Researcher: Which surface of the target does this minibinder cover? The target is a DUF402 domain-containing protein from Bacillales, and the binder has 64 residues.

Target sequence: MKVKEPLITQYGDKEVCIVDNGYMWLQHFPFGKNHSVTTMFDANGEIVQWYIDICLENGVEDGVPWMDDLFLDIVVLPSGEILLLDEDDLEQAYKNGTISKEKYDIALNEVKEIMSQLDNDEFRLMTLTQEHKRMLENELK

Starting binder: MIKIIPKGFYNPDEPLAMILIRFKEPSPKARKKLKEYIKIFRKDGNESGISELLEKIEKQFFNN

Modeller: It covers a stretch of strands rich in aromatic and other nonpolar side chains, with neighbouring loops and helix. The binder's third strand pairs with a target strand, backbone to backbone. All structures and binding outcomes here are computed, not measured.

Researcher: Take L20R+K43E+G49I. The binder's third-strand Leu20 rests on target Met24, Leu26, Leu136 and Glu137, its loop Lys43 on target Trp66, and its second-helix Gly49 grazes target Tyr51 and nearby aspartates. What's the predicted binding outcome?

Modeller: A large reduction, with no reliable bound structure. Charge in a mostly nonpolar patch or bulk replacing glycine could be responsible. The starting design remains the running best.

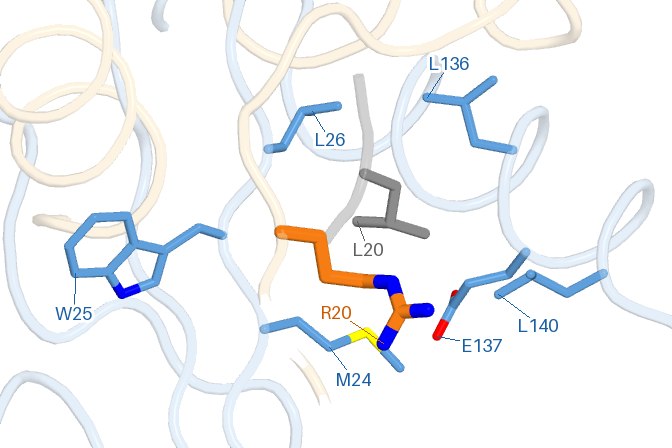
L20R laid onto the earlier pose near target Met24, Leu26 and Leu136, with the old side chain gray, the new one orange and target residues blue. Throughout, dashed lines are the polar contacts of just the one model drawn; the discussion ignores those that don't recur across predictions.

Researcher: In the binder, first-strand Ile5 touches target Leu140, loop Lys7 forms a salt bridge with target Glu139, and first-helix Phe41 meets target Phe29 and Met67. Is the target expected to be bound less tightly after I5L+K7D+F41L?

Modeller: No, more tightly, and this becomes the running best. Leu5 shifts to target Leu136 and Glu139, while Asp7 has no stable partner. Leu41 keeps the old contacts, adding target Trp66 and a backbone hydrogen bond to Met67. The smaller residue may let the helix settle closer, though its contribution isn't isolated.

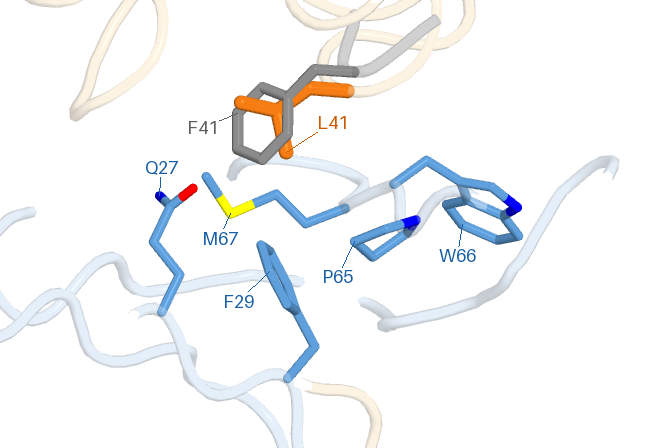
F41L beside target Phe29, Trp66 and Met67.

Researcher: The binder's third-strand Ile21 pairs with the backbone of target Trp25, and its second-helix Ile57 touches target Leu7, Val19 and Trp25. Is I21L+I57T a predicted gain-of-affinity change?

Modeller: Yes, predicted affinity improves, and both mutations carry forward. Leu21 keeps the backbone bond and now also lies against target Trp25, while Thr57 retains only target Val19. Leucine's different branching may fit the indole ring well enough to offset that loss.

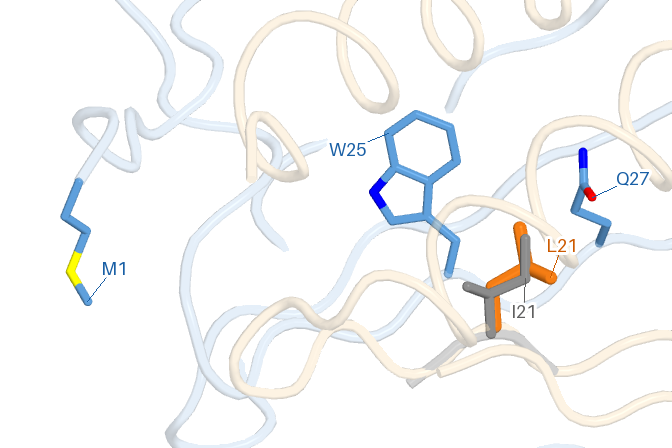
I21L beside target Trp25 and Gln27.

Researcher: The binder's third-strand Ile19 touches target Gln27 and pairs with its backbone. Binder Leu41 meets target Phe29, Trp66 and Met67, and Thr57 meets target Val19. Is I19Y+L41W+T57Y a predicted upgrade or downgrade?

Modeller: A large downgrade, and the binder can't be placed with confidence. All three mutations introduce big aromatic rings, which probably overcrowd the interface.

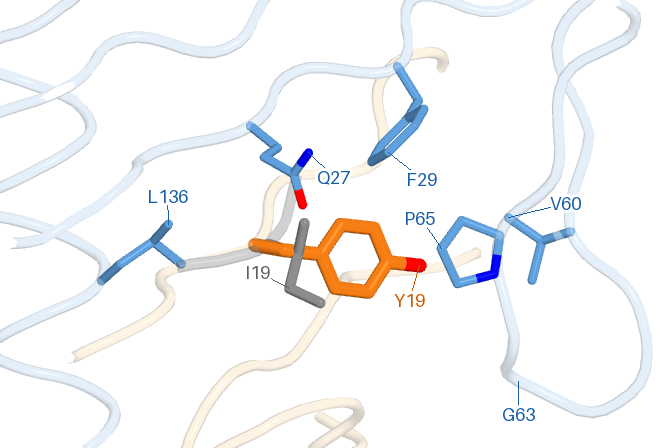
I19Y near target Gln27, Phe29 and Pro65.

Researcher: On the binder's strands, Tyr10 touches target His132, Pro15 pairs with and rests on target Phe31, and Arg22 touches target Met24. Comment on whether Y10N+P15V+R22Y favours or disfavours modelled binding.

Modeller: It does neither, so the running best stands. Asn10 loses steady contact and Val15 only skims the target, but Tyr22 meets target Gly22 and Met24. New backbone bonds from binder Glu14 and Leu16 may compensate for the losses.

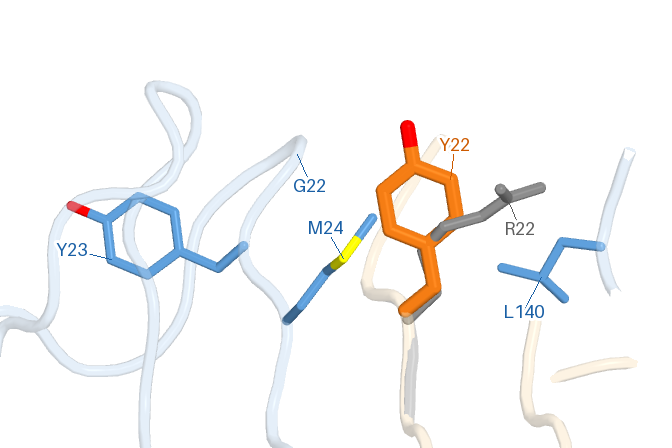
R22Y beside target Gly22 and Met24.

Researcher: L20M+L41F+I50K changes binder Leu20, against target Met24 and Leu136, and Leu41, against target Phe29. It also replaces second-helix Ile50, nestled among target Trp25, Thr38, Tyr51, Asp53 and Met67. What's the computed binding outcome?

Modeller: A large reduction, leaving no trustworthy pose. Methionine is a mild change and the starting binder accommodates Phe41, so I suspect the cost of burying lysine's charge at position 50.

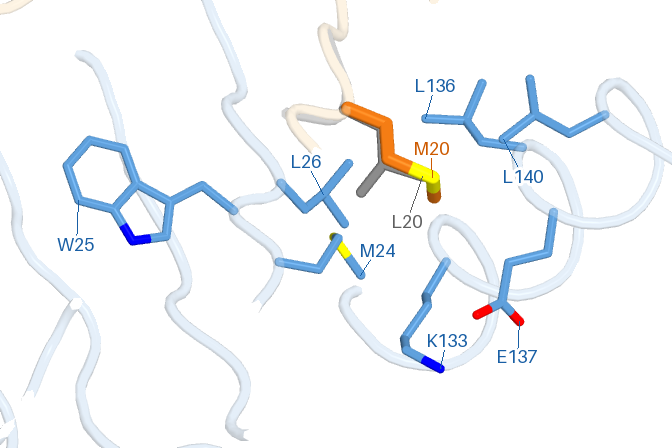
L20M near target Met24, Leu26 and Leu136.

Researcher: Binder Leu21 lies on target Trp25. In the binder's loops, Asn46 bonds to the backbone of target Asp69 and touches Phe71, while Asn63 touches target Lys2. Is looser binding predicted after L21F+N46L+N63E?

Modeller: Yes, looser. Phe21 keeps its backbone bond but stops packing against target Trp25. Leu46 only brushes target Asp68, and Glu63 target Lys4. The ring may fit poorly at 21, and leucine at 46 cannot replace asparagine's side-chain hydrogen bond.

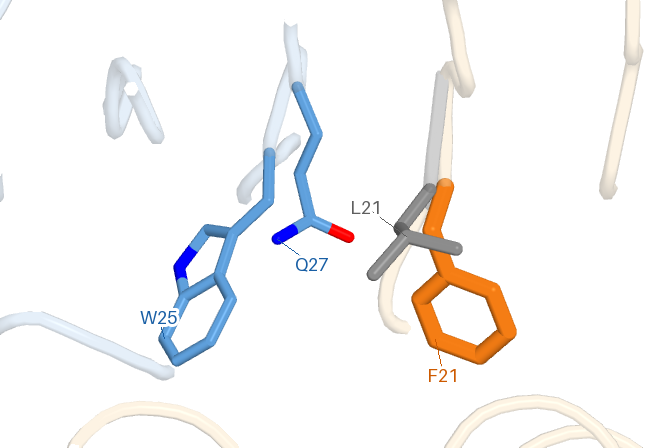
L21F beside target Trp25 and Gln27.

Researcher: The binder's loop Lys24 hardly reaches target Asn21, while its second-helix Leu53 sits on target Ile18 and Tyr51. Is K24V+L53N expected to gain affinity?

Modeller: No, it sharply reduces predicted affinity. Val24 makes no lasting contact, and Asn53 keeps target Ile18 but loses Tyr51. A polar amide is probably a poor substitute for leucine on this nonpolar patch.

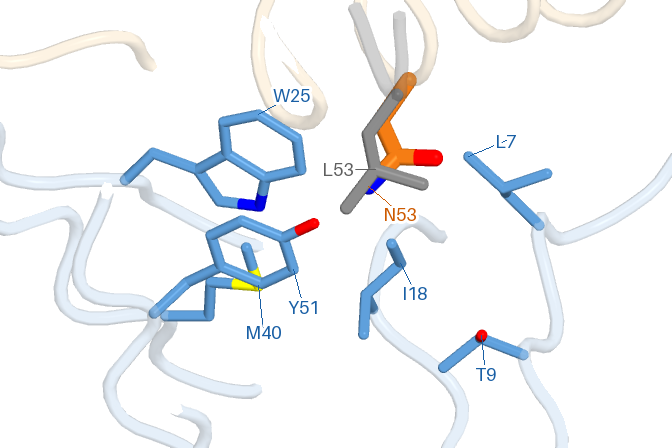
L53N near target Ile18, Trp25 and Tyr51.

Researcher: K43D+L53M+Q60Y changes that leucine too, along with binder Lys43, on target Trp66, and second-helix Gln60, which bonds to the backbone of target Glu5 and Pro6. For modelled binding, is it an upgrade or a downgrade?

Modeller: A large downgrade. Met53 keeps target Ile18 and Tyr51 and adds Trp25, but Asp43 loses its contact and Tyr60 lacks the hydrogen bonds. Those losses may outweigh the added packing, and aspartate may be unwelcome near this acidic part of the target.

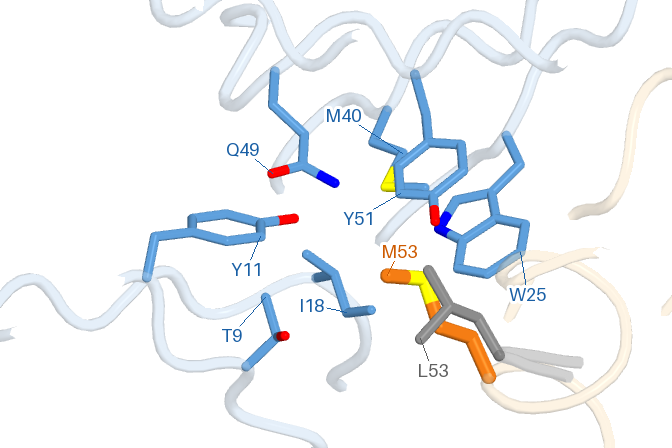
L53M near target Ile18, Trp25 and Tyr51.

Researcher: Binder Leu20 covers the patch around target Leu26. Third-strand Phe23 meets target Val19, Tyr23 and Trp25, and second-helix Phe61 meets target Val19, Asp20 and Asn21. Does L20Q+F23W+F61I favour or disfavour predicted binding?

Modeller: It strongly disfavours it. Trp23 preserves the old contacts and adds target Met24. However, Gln20 loses target Leu26 and Glu137, and Ile61 trades its partners for target Val3. Poorer coverage at those two positions is a plausible cause.

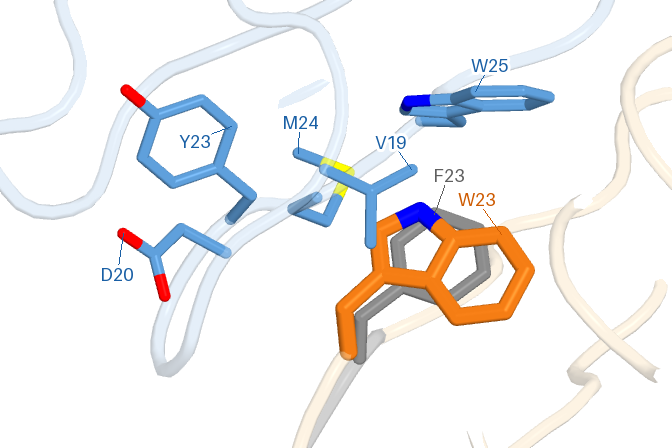
F23W among target Val19, Tyr23, Met24 and Trp25.

Researcher: The binder's first-strand Ile4 touches target Gly63 and Val64, and its loop Glu14 forms a salt bridge with target Arg124. First-helix Tyr37 hydrogen-bonds to target Gln27 and rests on Val64 and Pro65. What's the expected binding outcome of I4V+E14D+Y37R?

Modeller: A large reduction. Val4 moves to target Phe31, neither Asp14 nor Arg37 holds a contact, and binder Leu41 loses its backbone bond. Aspartate may be too short for the bridge, and arginine probably can't reproduce tyrosine's combination of ring and hydroxyl.

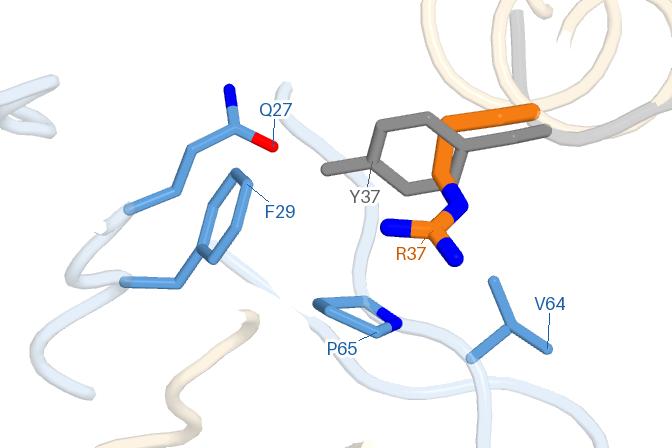
Y37R near target Gln27, Val64 and Pro65.

Researcher: The binder's third-strand Leu16 touches target His28 and Pro30, Leu41 meets target Phe29, Trp66 and Met67, and loop Gly45 grazes target Asp68. Will the target be bound less tightly in the predictions after L16K+L41I+G45H?

Modeller: Yes, less tightly. Lys16 keeps its partners and adds target Leu125, His45 finds no steady partner, and Ile41 loses target Trp66. Branching next to the backbone may suit position 41 less well, though the other mutations could contribute.

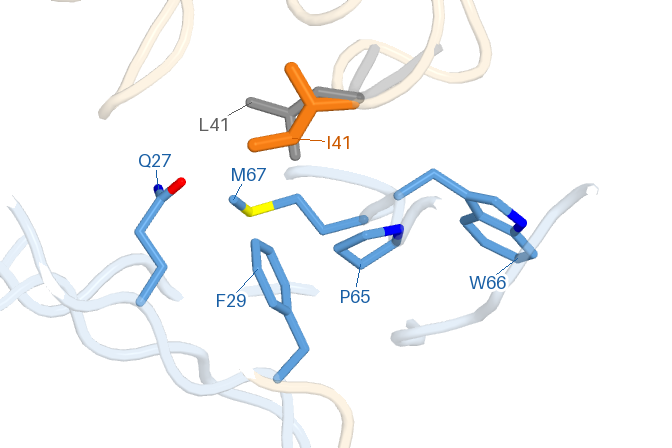
L41I beside target Phe29, Trp66 and Met67.

Researcher: Binder Phe23 also pairs with the backbone of target Gly22 and Tyr23. Loop Ser48 hydrogen-bonds to target Asp69, and Ile50 sits against target Trp25 and Tyr51. Is F23P+S48Y+I50L a computed gain in affinity?

Modeller: No, computed affinity falls steeply, and no dependable complex emerges. Proline removes both the ring and the backbone NH, so it could disrupt strand pairing, but there are no contacts to confirm that.

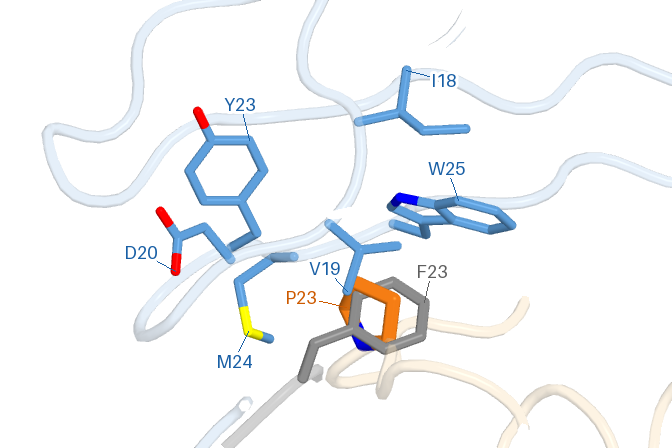
F23P near target Val19, Tyr23 and Trp25.

Researcher: Binder Ile19 pairs with target Gln27, loop Arg42 just reaches target Met67, and Ser48 bonds to target Asp69. Is I19Q+R42W+S48K an expected upgrade or downgrade?

Modeller: A large downgrade, with the binder's placement uncertain. A polar group at 19 or the loss of the small serine at 48 might explain it. This design can't separate either from the added tryptophan.

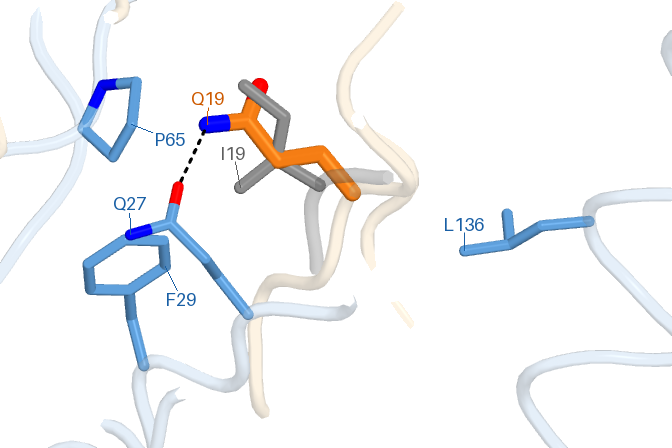
I19Q near target Gln27, Phe29 and Pro65.

Researcher: Binder Leu20 meets target Met24, Leu26, Leu136 and Glu137, Asn46 meets target Asp69 and Phe71, and Ile50 occupies the site by target Trp25. Comment on how L20P+N46H+I50M affects predicted binding.

Modeller: It strongly disfavours it. His46 hydrogen-bonds to target Asp68 and Met50 keeps much of the old packing, but Pro20 retains only target Leu136. Binder Leu41 also loses its backbone bond. Proline probably distorts the pairing strand.

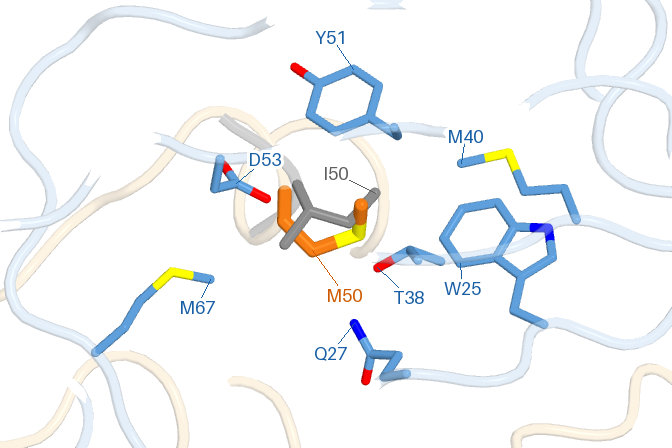
I50M among target Trp25, Thr38, Tyr51 and Asp53.

Researcher: Binder Pro15 pairs with target Phe31, first-helix Ile40 touches target Val64, and Asn46 bonds to the backbone of target Asp69. What's the modelled binding outcome of P15D+I40R+N46R?

Modeller: An improvement, giving a new running best. Asp15 keeps proline's contacts. Arg40 still touches target Val64 and bonds to the backbone of Glu61, while Arg46 forms a salt bridge with target Asp68. Long, positive side chains appear to suit this acidic stretch.

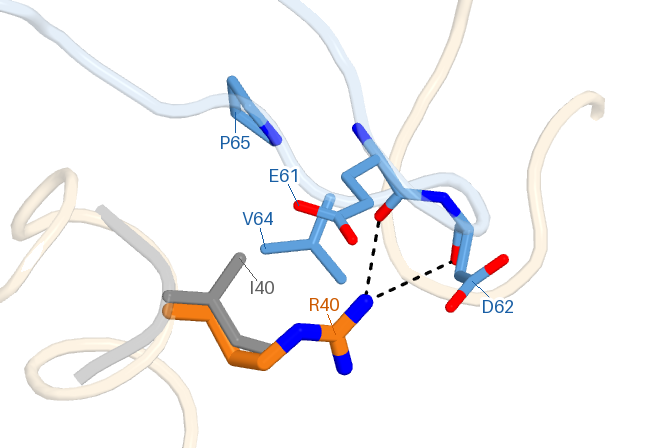
I40R beside target Glu61, Asp62 and Val64.

Researcher: The binder's second-strand Gly8 scarcely meets target Gly63. On its third strand, Ala17 pairs with target Phe29 and touches Phe31, while Ile19 pairs with target Gln27 and touches Pro65. Is weaker binding expected after G8I+A17I+I19V?

Modeller: No, tighter binding is predicted, and all three carry forward. Ile8 reaches target Val64, Ile17 adds target Pro65, and Val19 adds target Phe29, with the backbone pairing intact. Enlarging two side chains while trimming another may fill this nonpolar surface more evenly.

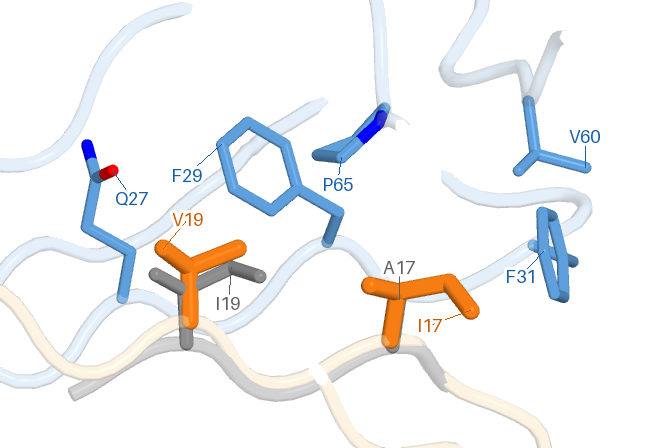
I19V and A17I beside target Phe29, Phe31 and Pro65.

Researcher: Binder Lys43 rests on target Trp66, loop Glu47 skims target Asp69, and Gln60 now only brushes target Glu5, Pro6 and Leu7. Does K43R+E47P+Q60K gain predicted affinity?

Modeller: No, it is about unchanged, so these mutations aren't kept. Arg43 adds a salt bridge to target Glu61, Pro47 stays peripheral, and Lys60 pairs with the backbone of target Glu5 and touches Leu7. The contacts don't explain why no benefit follows.

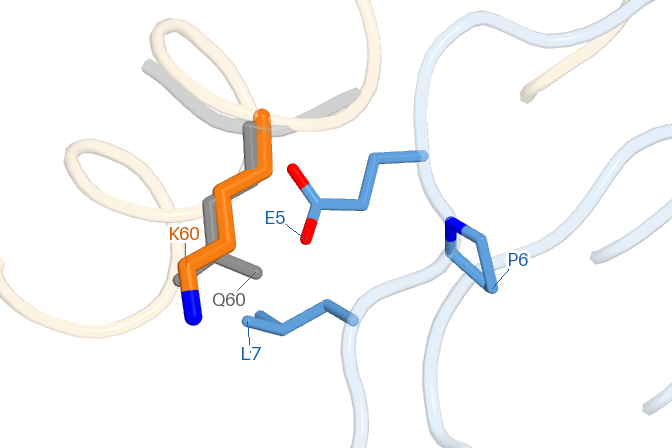
Q60K beside target Glu5, Pro6 and Leu7.

Researcher: Which design is best overall?

Modeller: The one combining I5L+K7D+F41L, I21L+I57T, P15D+I40R+N46R and G8I+A17I+I19V. It is predicted to bind far better than the start, with a confidently modelled interface.

Final binder: MIKILPDIFYNPDEDLIMVLLRFKEPSPKARKKLKEYIKRLRKDGRESGISELLEKTEKQFFNN

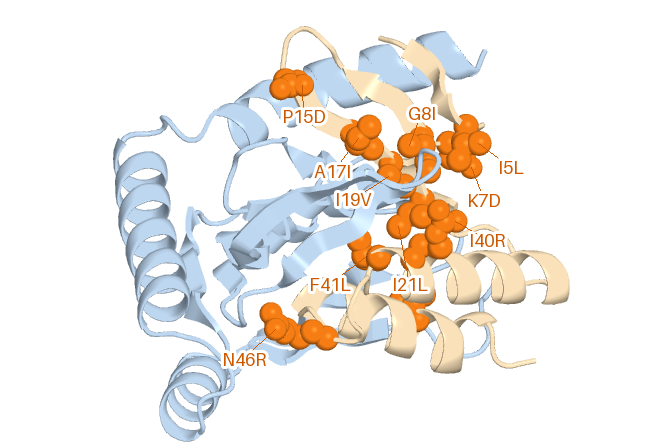
The final complex, with the target pale blue, the binder pale orange and side chains that differ from the start as orange spheres.

Researcher: What does this target want from a binder?

Modeller: The predictions favour an unbroken pairing strand, with binder positions 15, 17, 19, 21 and 23 bonding to the target backbone between Gly22 and Phe31. They favour aliphatic Ile17, Val19 and Leu21 against target Phe31, Phe29, Pro65 and Trp25, supported by binder Ile8, Leu20 and aromatic Phe23.

On the binder's helices, they favour tyrosine at 37 to bond with target Gln27, leucine at 41 beside target Trp66, and nonpolar Ile50 and Leu53 around target Tyr51. Arginines at 40 and 46 complement target Asp62 and Asp68.

Because the mutations come in groups, individual preferences remain inferences. Still, the predictions argue against proline at binder positions 20 or 23, polar or charged residues at 19, 20, 50 or 53, and large rings at 19, 21 or 41.